Designing a nanobody against TilS

The target is tRNA lysidine(34) synthetase TilS from Gammaproteobacteria, possibly a single domain of it: LGELPASLAQAELRQPAADEQVIVRFQAHGYHHVVGRAGGREMKKLWQELGVPPWQRERIPLIYYNQTLIAAPGLFITRAGAAGETQ

The starting nanobody, numbered sequentially rather than by an antibody scheme: QVQLQESGGGLVQPGGSLRLSCAASGDVSSILMMGWYRQSPGKQRELVATITREGHILHVYSVKGRFTISRENAKNAWYLQMNSLKPEDTGVYYCHAILSDYRSSWGQGTQVTVSS

Predicted structure:
């Protein structure tokens, strides 16, 4: 479960809307749908599936548009952040 | 502390190319992720592309296939290769670093103007 899909090595994000500010954070919570996986899951389960141990999670830069989690480069893109999927 | 200096901007015709450079100095090993942002007149600064220390790249869709972010480790430099430039790409382009203490560092910007 630690192997990343090849599509996450280099990927495209949807353009932020005019009212969306791009913010980098190091914490993520809650339930998210990510590209390449069926169904949504809580962040803890997502980190476990990606093989990211708890002590490394705080060092991973996370891209947000306003309060919406968009991507962790090299690890995942949420459906909210994927090109061609908005809202 | 990290200092960033952009260069390579200028005036170019539609369809042309430019390569922007970002030279970093200071505690370069503290950089976790570099990015390029741009700001057009009357608009807020928007993301163009990022590259992590590990080499993972993200671009916004509007620049897909036209812009490429890259890194040259020997020079502590990052680049944005811009091809097939359009008038809507006009703006001030900023280099941005996220540091290991979670702070940001910004360059002063370089102007890109795409016009006939």
């Amino acid at each position: 479960l630690g192997e990343l899909p090849a599509s996450l090595a280099q990927a495209e994000l949807r353009q932020p809307a005019a009212d969306e500010q791009v913010i980098v954070r190091f914490q993520a919570h809650g339930y998210h749908h990510v590209v390449g996986r069926a169904g949504g899951r809580e962040m803890k389960k997502l980190w476990q599936e990606l093989g990211v141990p708890p002590w490394q999670r705080e060092r991973i830069p996370l891209i947000y548009y306003n309060q919406t989690l968009i991507a962790a480069p090299g690890l995942f893109i949420t459906r909210a952040g994927a090109a061609g999927e908005t809202q | 502390q990290v200092q960033l200096q952009e260069s390579g901007g200028g005036l170019v015709q539609p369809g042309g190319s430019l390569r922007l450079s970002c030279a970093a100095s200071g505690d370069v090993s503290s950089i976790l992720m570099m990015g390029w942002y741009r700001q057009s007149p009357g608009k807020q600064r928007e993301l163009v592309a990022t590259i992590t220390r590990e080499g993972h790249i993200l671009h916004v869709y509007s620049v897909k296939g036209r812009f490429t972010i890259s890194r040259e480790n020997a020079k502590n430099a990052w680049y944005l290769q811009m091809n097939s430039l359009k008038p809507e790409d006009t703006g001030v382009y900023y280099c941005h670093a996220i540091l290991s203490d979670y702070r940001s560092s910004w360059g002063q910007g370089t102007q890109v103007t795409v016009s006939s």

All structures and binding effects here are computed, not measured.

Problem: Binder Met33, in CDR1, rests against target Val24 and Pro61. What does Met33→Leu do?

Solution: The design is predicted to bind far better and becomes the running best. Leucine touches the same residues, while new backbone hydrogen bonds link binder Ile57 to target Ala9 and binder Ser62 to target Gln15. The less flexible side chain may help seat the nanobody, though its own contacts do not explain so large a gain.

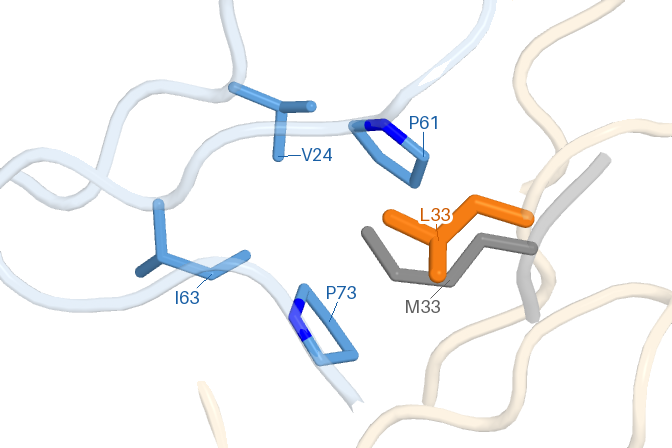
Met33→Leu beside target Val24 and Pro61, with the old side chain gray, the new one orange and target residues blue. Each close-up shows one of several predicted models, with close polar atoms joined by dashes; some don't hold up in repeat predictions, and the text doesn't count them.

Problem: In CDR2, binder Leu58 lies against target Ala11, Leu13 and Pro73. How does Leu58→Tyr fare?

Solution: Predicted binding is far worse than for the running best, and the nanobody cannot be placed reliably. This nonpolar patch probably lacks room for a long ring tipped with a hydroxyl.

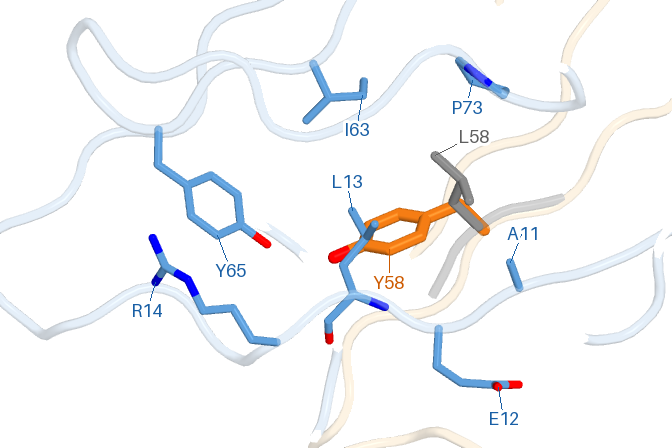
Leu58→Tyr among target Ala11, Leu13 and Pro73.

Problem: Binder His56, also in CDR2, contacts target Pro73 and Gly74. What follows from His56→Phe?

Solution: This design is predicted to bind far worse. Phenylalanine keeps those contacts and also reaches target Leu4 and Ala9, so more contact need not mean a better design. Histidine's smaller, polar ring may suit this loop, but the contacts leave the loss unexplained.

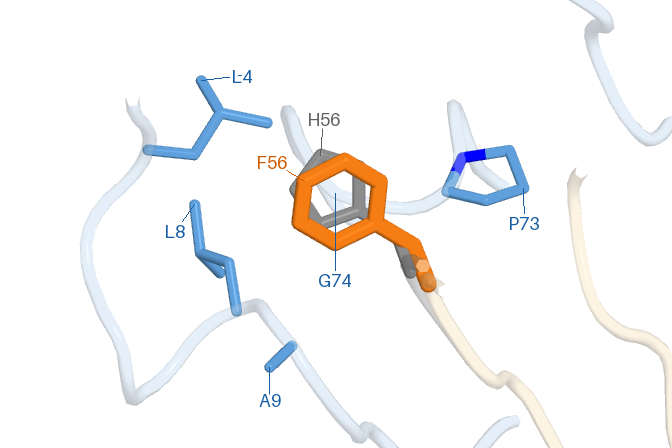
His56→Phe with target Leu4, Ala9, Pro73 and Gly74.

Problem: What if the same binder histidine, beside target Pro73 and Gly74, takes a negative charge through His56→Asp?

Solution: Again the design is predicted to bind far worse. Aspartate touches only Gly74, and neighboring binder Ile57 loses its hold on target Ala9, Gln10 and Ala11, backbone hydrogen bonds included. A short, charged group seems a poor substitute for a ring against proline, and may unsettle the adjoining backbone.

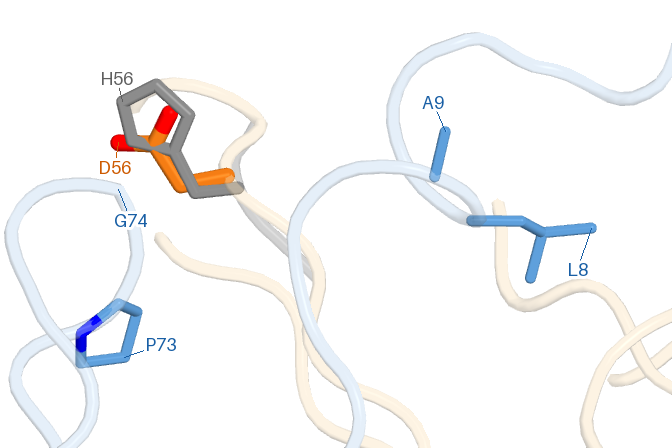
His56→Asp near target Ala9, Pro73 and Gly74.

Problem: In CDR2, binder Gly55 grazes target Ala9, while binder His59 contacts target Gln10 and forms backbone hydrogen bonds with Ala11 and Leu13. What happens with Gly55→Arg and His59→Leu together?

Solution: The pair is predicted to bind far worse. Arginine still only grazes Ala9, and leucine keeps the backbone bonds but loses Gln10. Giving up glycine's flexibility or histidine's polarity could be responsible; this design cannot separate them.

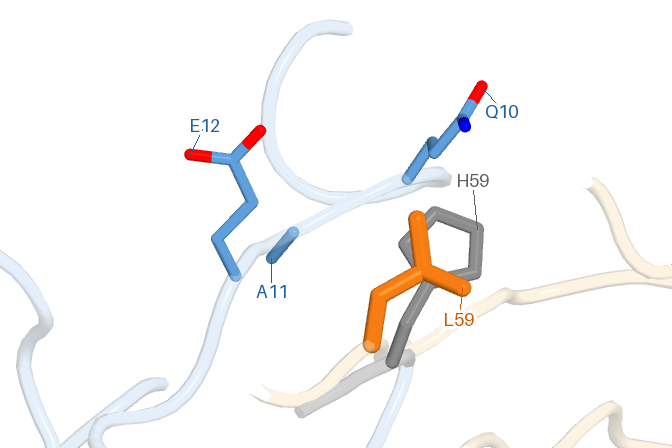
His59→Leu beside target Gln10, Ala11 and Glu12.

Problem: Binder Ile57, in CDR2, touches target Gln10 and pairs its backbone with Ala9 and Ala11. Does Ile57→Met change anything?

Solution: Predicted binding stays about the same, so the running best keeps isoleucine. Methionine preserves all these contacts. The hydrogen bonds belong to the main chain, which likely explains why this side chain swap is tolerated.

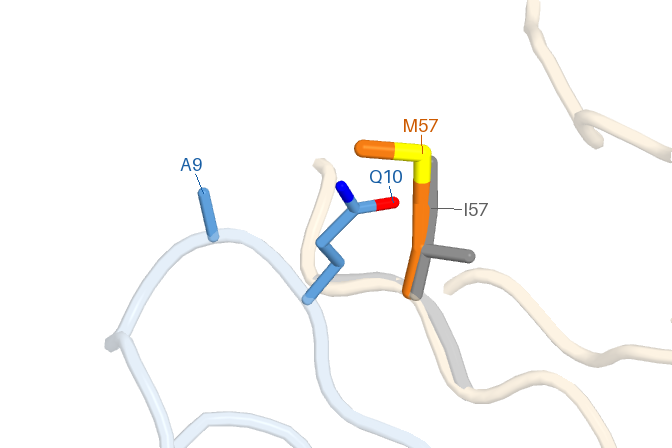
Ile57→Met next to target Ala9 and Gln10.

Problem: Binder Thr52, in CDR2, sits against target Pro73. What is the effect of Thr52→Val?

Solution: The design is predicted to bind far worse, with no dependable placement on the target. Valine has nearly threonine's shape but lacks its hydroxyl. That group may support the CDR2 loop, although the contact with proline does not reveal its role.

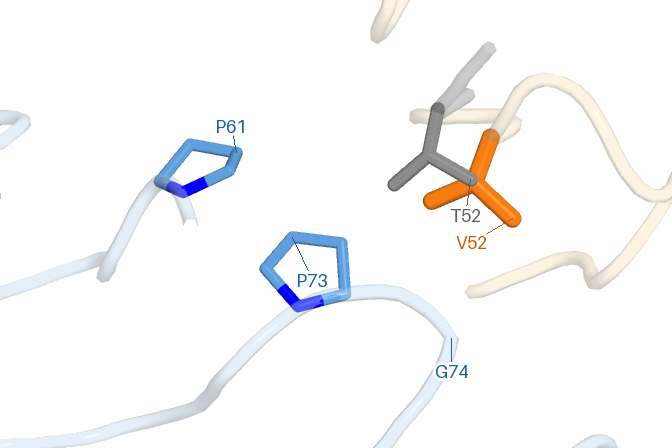
Thr52→Val with target Pro61, Pro73 and Gly74.

Problem: Binder Ile57 lies along target Ala9 to Ala11. In CDR3, binder Tyr102 contacts target Phe26 and Glu58 and hydrogen bonds to the Glu58 backbone. How do Ile57→Leu and Tyr102→Leu fare together?

Solution: They are predicted to bind far worse, and the complex becomes uncertain. Leucine offers neither tyrosine's ring nor its hydroxyl, a plausible cost. Position 57 accepts methionine, but leucine there is not tested alone and may contribute.

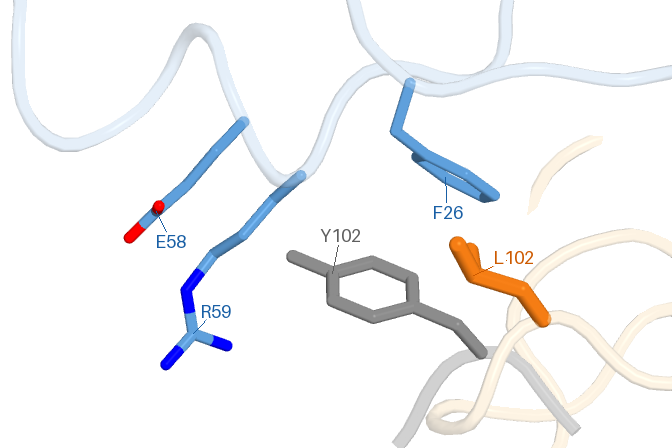
Tyr102→Leu near target Phe26, Glu58 and Arg59.

Problem: Binder Leu32, in CDR1, leans on target Phe26 and Arg59. What does Leu32→Gln do?

Solution: Predicted binding becomes far worse, and no trustworthy arrangement emerges. Glutamine is similar in size, but its polar amide is probably a poor partner for the phenylalanine ring.

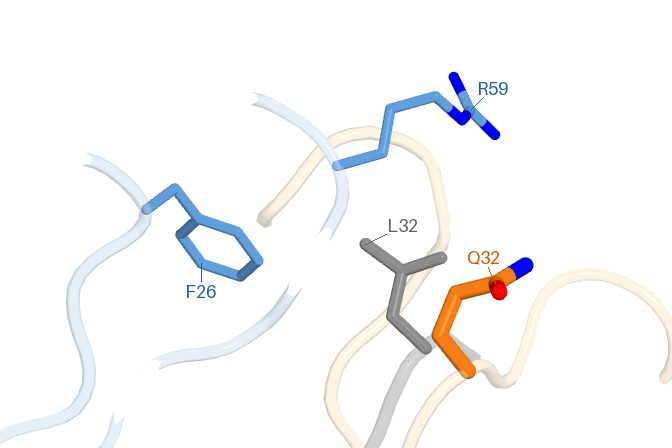
Leu32→Gln beside target Phe26 and Arg59.

Problem: With Leu32→Tyr, an aromatic ring replaces the binder leucine facing target Phe26 and Arg59. What is the result?

Solution: This design too is predicted to bind far worse, without a clear position on the target. Tyrosine can stack with both phenylalanine and arginine in principle, but here it may be too bulky.

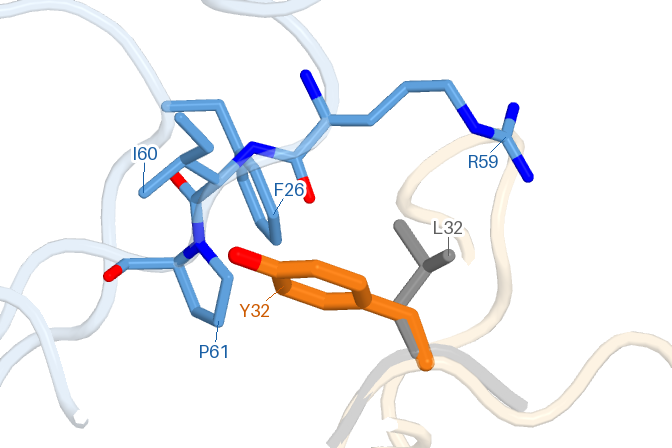
Leu32→Tyr with target Phe26, Arg59 and Pro61.

Problem: Binder His59 touches target Gln10 and bonds through its backbone to Ala11 and Leu13. How does His59→Arg compare?

Solution: It is predicted to bind better, and the mutation joins Leu33 in the running best. Arginine keeps the backbone bonds and trades Gln10 for contact and a salt bridge with target Glu12. Binder Lys64 gains a salt bridge to the same glutamate, and binder Tyr61 settles against it. A long, positive side chain apparently suits this acidic spot on the target's strand.

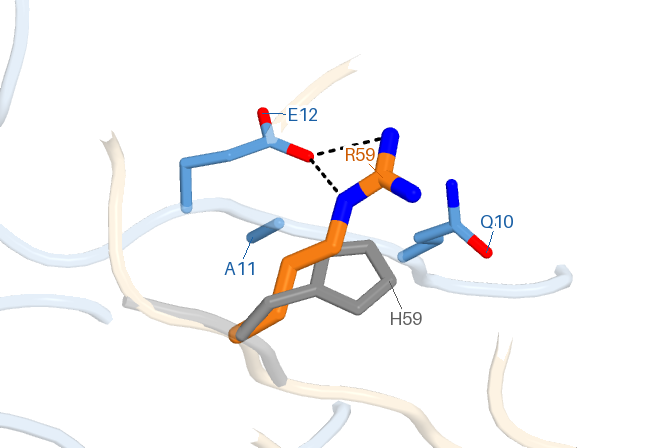
His59→Arg alongside target Gln10, Ala11 and Glu12.

Problem: In the running best, binder Leu32 contacts target Phe26. What happens when Leu32→Gly removes the side chain?

Solution: The design is predicted to bind far worse. The nanobody docks differently, with glycine merely brushing target Leu1. Together with the glutamine and tyrosine results, this suggests that a medium-sized hydrophobic group on Phe26 helps fix the orientation.

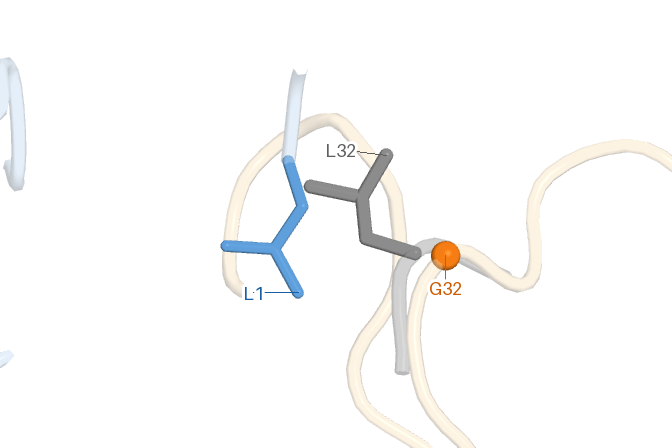
Leu32→Gly with target Leu1.

Problem: Binder His56 meets target Pro73 and Gly74, and binder Leu58 meets Ala11, Leu13 and Pro73. What comes of His56→Met with Leu58→Trp?

Solution: Binding is predicted to be far worse, and the placement is unreliable. Tryptophan may crowd the site, as tyrosine seemed to, but other replacements of His56 are also costly, so neither mutation can be singled out.

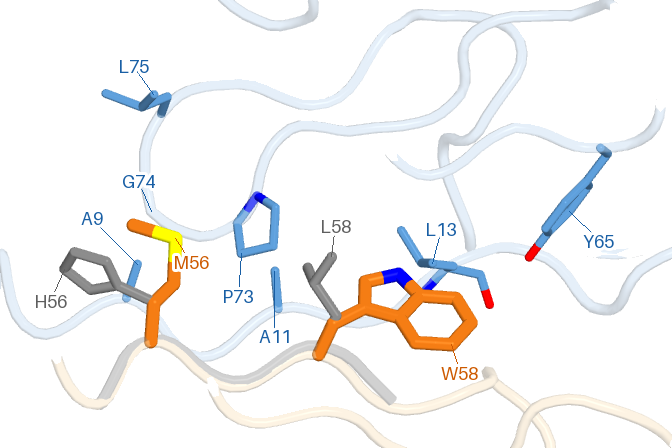
His56→Met and Leu58→Trp among target Ala11, Leu13, Pro73 and Gly74.

Problem: Binder Arg59 forms a salt bridge with target Glu12 and backbone bonds with Ala11 and Leu13. What does Arg59→Leu do?

Solution: The design is predicted to bind far worse, with no convincing complex. Leucine cannot pair with the glutamate's charge, and this position probably prefers a polar, ideally positive, side chain. The result also fits the earlier design that combined Leu59 with Arg55.

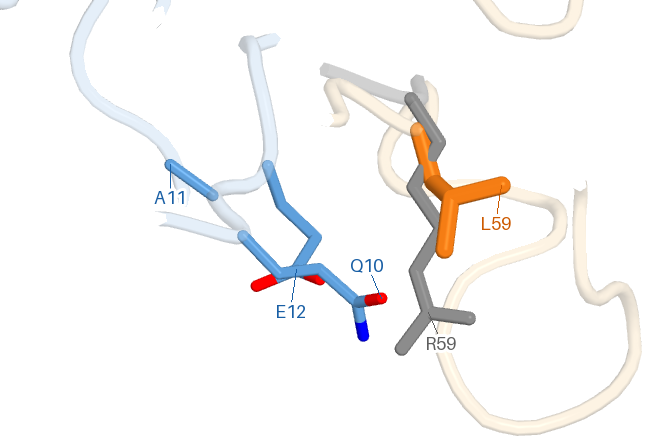
Arg59→Leu next to target Gln10, Ala11 and Glu12.

Problem: Binder Leu33 covers target Val24 and Pro61, while binder Tyr102 touches target Phe26 and hydrogen bonds to the Glu58 backbone. How do Leu33→Gln and Tyr102→Phe fare?

Solution: Together they are predicted to bind far worse, leaving the docking in doubt. One mutation brings an amide to a hydrophobic patch, and the other removes the hydroxyl that likely makes the hydrogen bond. Either could account for the loss.

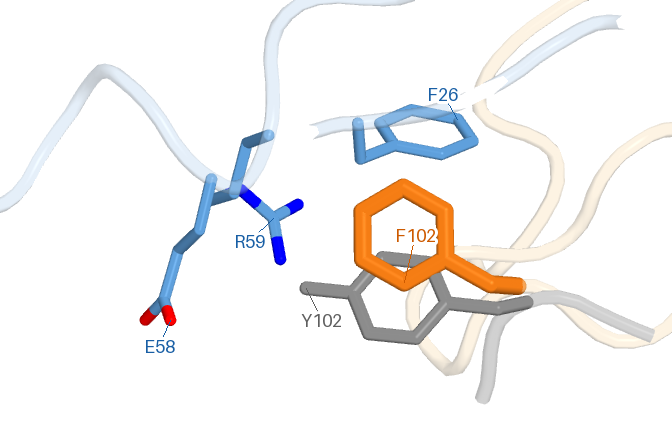
Tyr102→Phe with target Phe26, Glu58 and Arg59.

Problem: In CDR3, binder Ile98 contacts target Val24 and Phe26, and binder Ser100 just brushes target Arg59. What follows from Ile98→Thr with Ser100→Asp?

Solution: This design is predicted to bind better, and both mutations enter the running best. Threonine keeps isoleucine's partners, and aspartate still only skims the arginine. Binder Leu32 gains contact with target Arg59, binder Tyr37 with target Val22, and binder Gln44 hydrogen bonds to the target Ala18 backbone. Aspartate may help by offsetting the arginine's charge, but no salt bridge appears, and neither mutation can be credited alone.

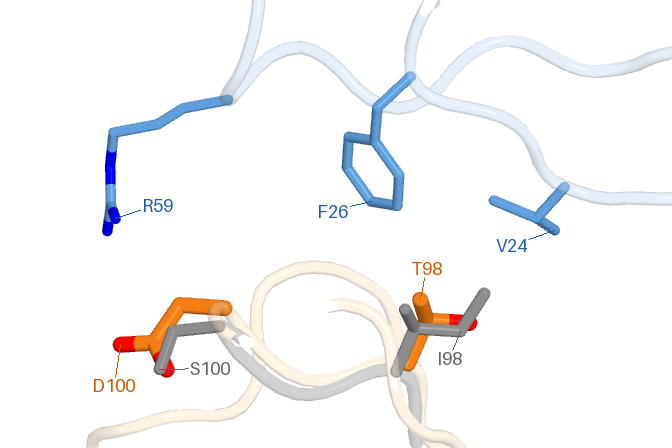
Ile98→Thr and Ser100→Asp near target Val24, Phe26 and Arg59.

Problem: Binder Leu33 still rests on target Val24 and Pro61. What does the reversal Leu33→Met do now?

Solution: Predicted binding is essentially unchanged, and leucine stays. Methionine additionally reaches target Ile63, while binder Leu32 loses target Arg59 and binder Thr98 loses target Val24. Leucine's earlier advantage thus seems to depend on the rest of the nanobody.

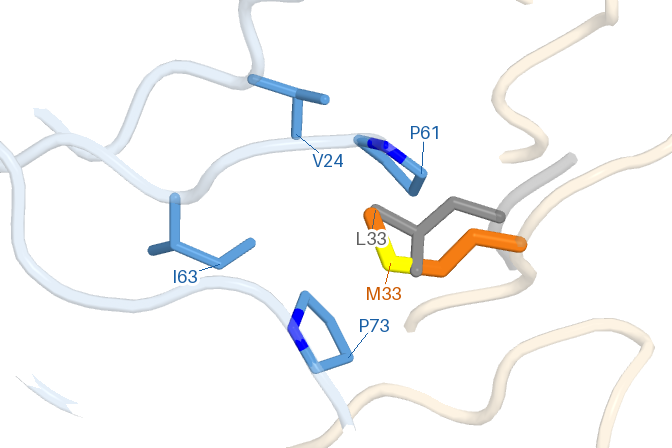
Leu33→Met among target Val24, Pro61 and Ile63.

Problem: Binder Arg53, in CDR2, lies close to the likewise positive target Arg59. What is the effect of Arg53→Lys?

Solution: The design is predicted to bind about as well as the running best, which keeps arginine. Lysine makes no lasting contact with the target. Any repulsion relieved is probably small.

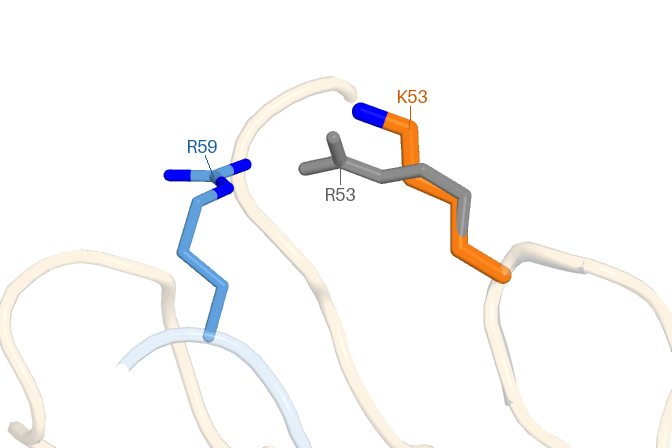
Arg53→Lys with target Arg59.

Problem: Binder Leu32 contacts target Phe26 and Arg59. The binder's own Arg59 pairs with target Glu12 and bonds through its backbone to Ala11 and Leu13. What happens with Leu32→Tyr and Arg59→Tyr?

Solution: The design is predicted to bind far worse. The nanobody shifts, leaving Tyr32 faintly touching target Pro73, Gly74 and Leu75, and Tyr59 grazing target Leu13. Leu32→Tyr is already costly alone, and losing the salt bridge probably adds to the harm.

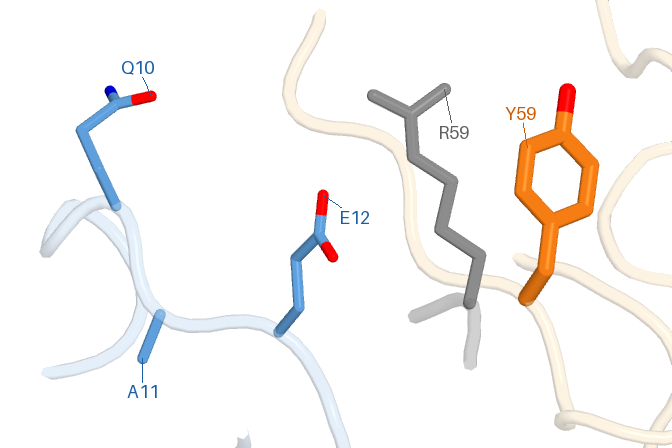
Arg59→Tyr beside target Gln10, Ala11 and Glu12.

The best design overall carries Met33→Leu, His59→Arg, Ile98→Thr and Ser100→Asp. It is predicted to bind far better than the start, with a confidently modelled interface.

Its sequence is: QVQLQESGGGLVQPGGSLRLSCAASGDVSSILLMGWYRQSPGKQRELVATITREGHILRVYSVKGRFTISRENAKNAWYLQMNSLKPEDTGVYYCHATLDDYRSSWGQGTQVTVSS

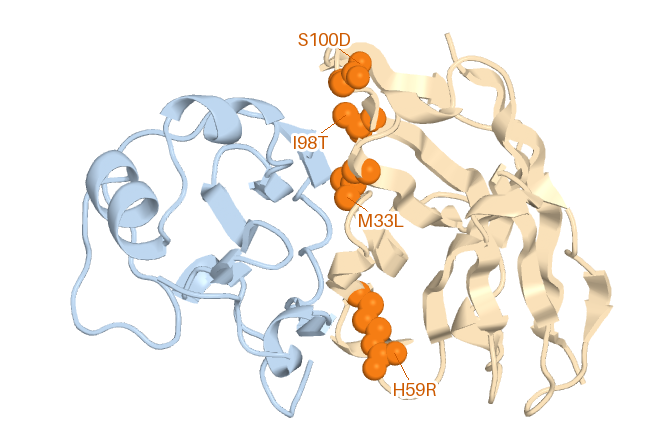
The final complex, with the target pale blue, the binder pale orange and side chains that differ from the start as orange spheres.

The predictions favor a binder that pairs the backbone of positions 57, 59 and 61 with the target segment from Ala9 to Leu13. Position 57 accepts isoleucine or methionine, while arginine at 59, alongside binder Lys64, complements target Glu12. Around target Pro73, they favor threonine at 52, histidine at 56 and leucine at 58.

On the patch formed by target Val24, Phe26 and Pro61, they favor leucine at 32 and leucine or, in the final setting, methionine at 33. Thr98 and Asp100 are favored as a pair. Tyr102 is worth keeping for its contact with target Phe26 and bond to Glu58, though it is only changed in combination. Framework contacts with target Gln15, Ala18, Glu20 and Val22 complete the modelled interface but remain untested.

The predictions argue against large aromatic rings at binder positions 32 and 58, glutamine or glycine at 32, valine at 52, phenylalanine or aspartate at 56, and leucine at 59.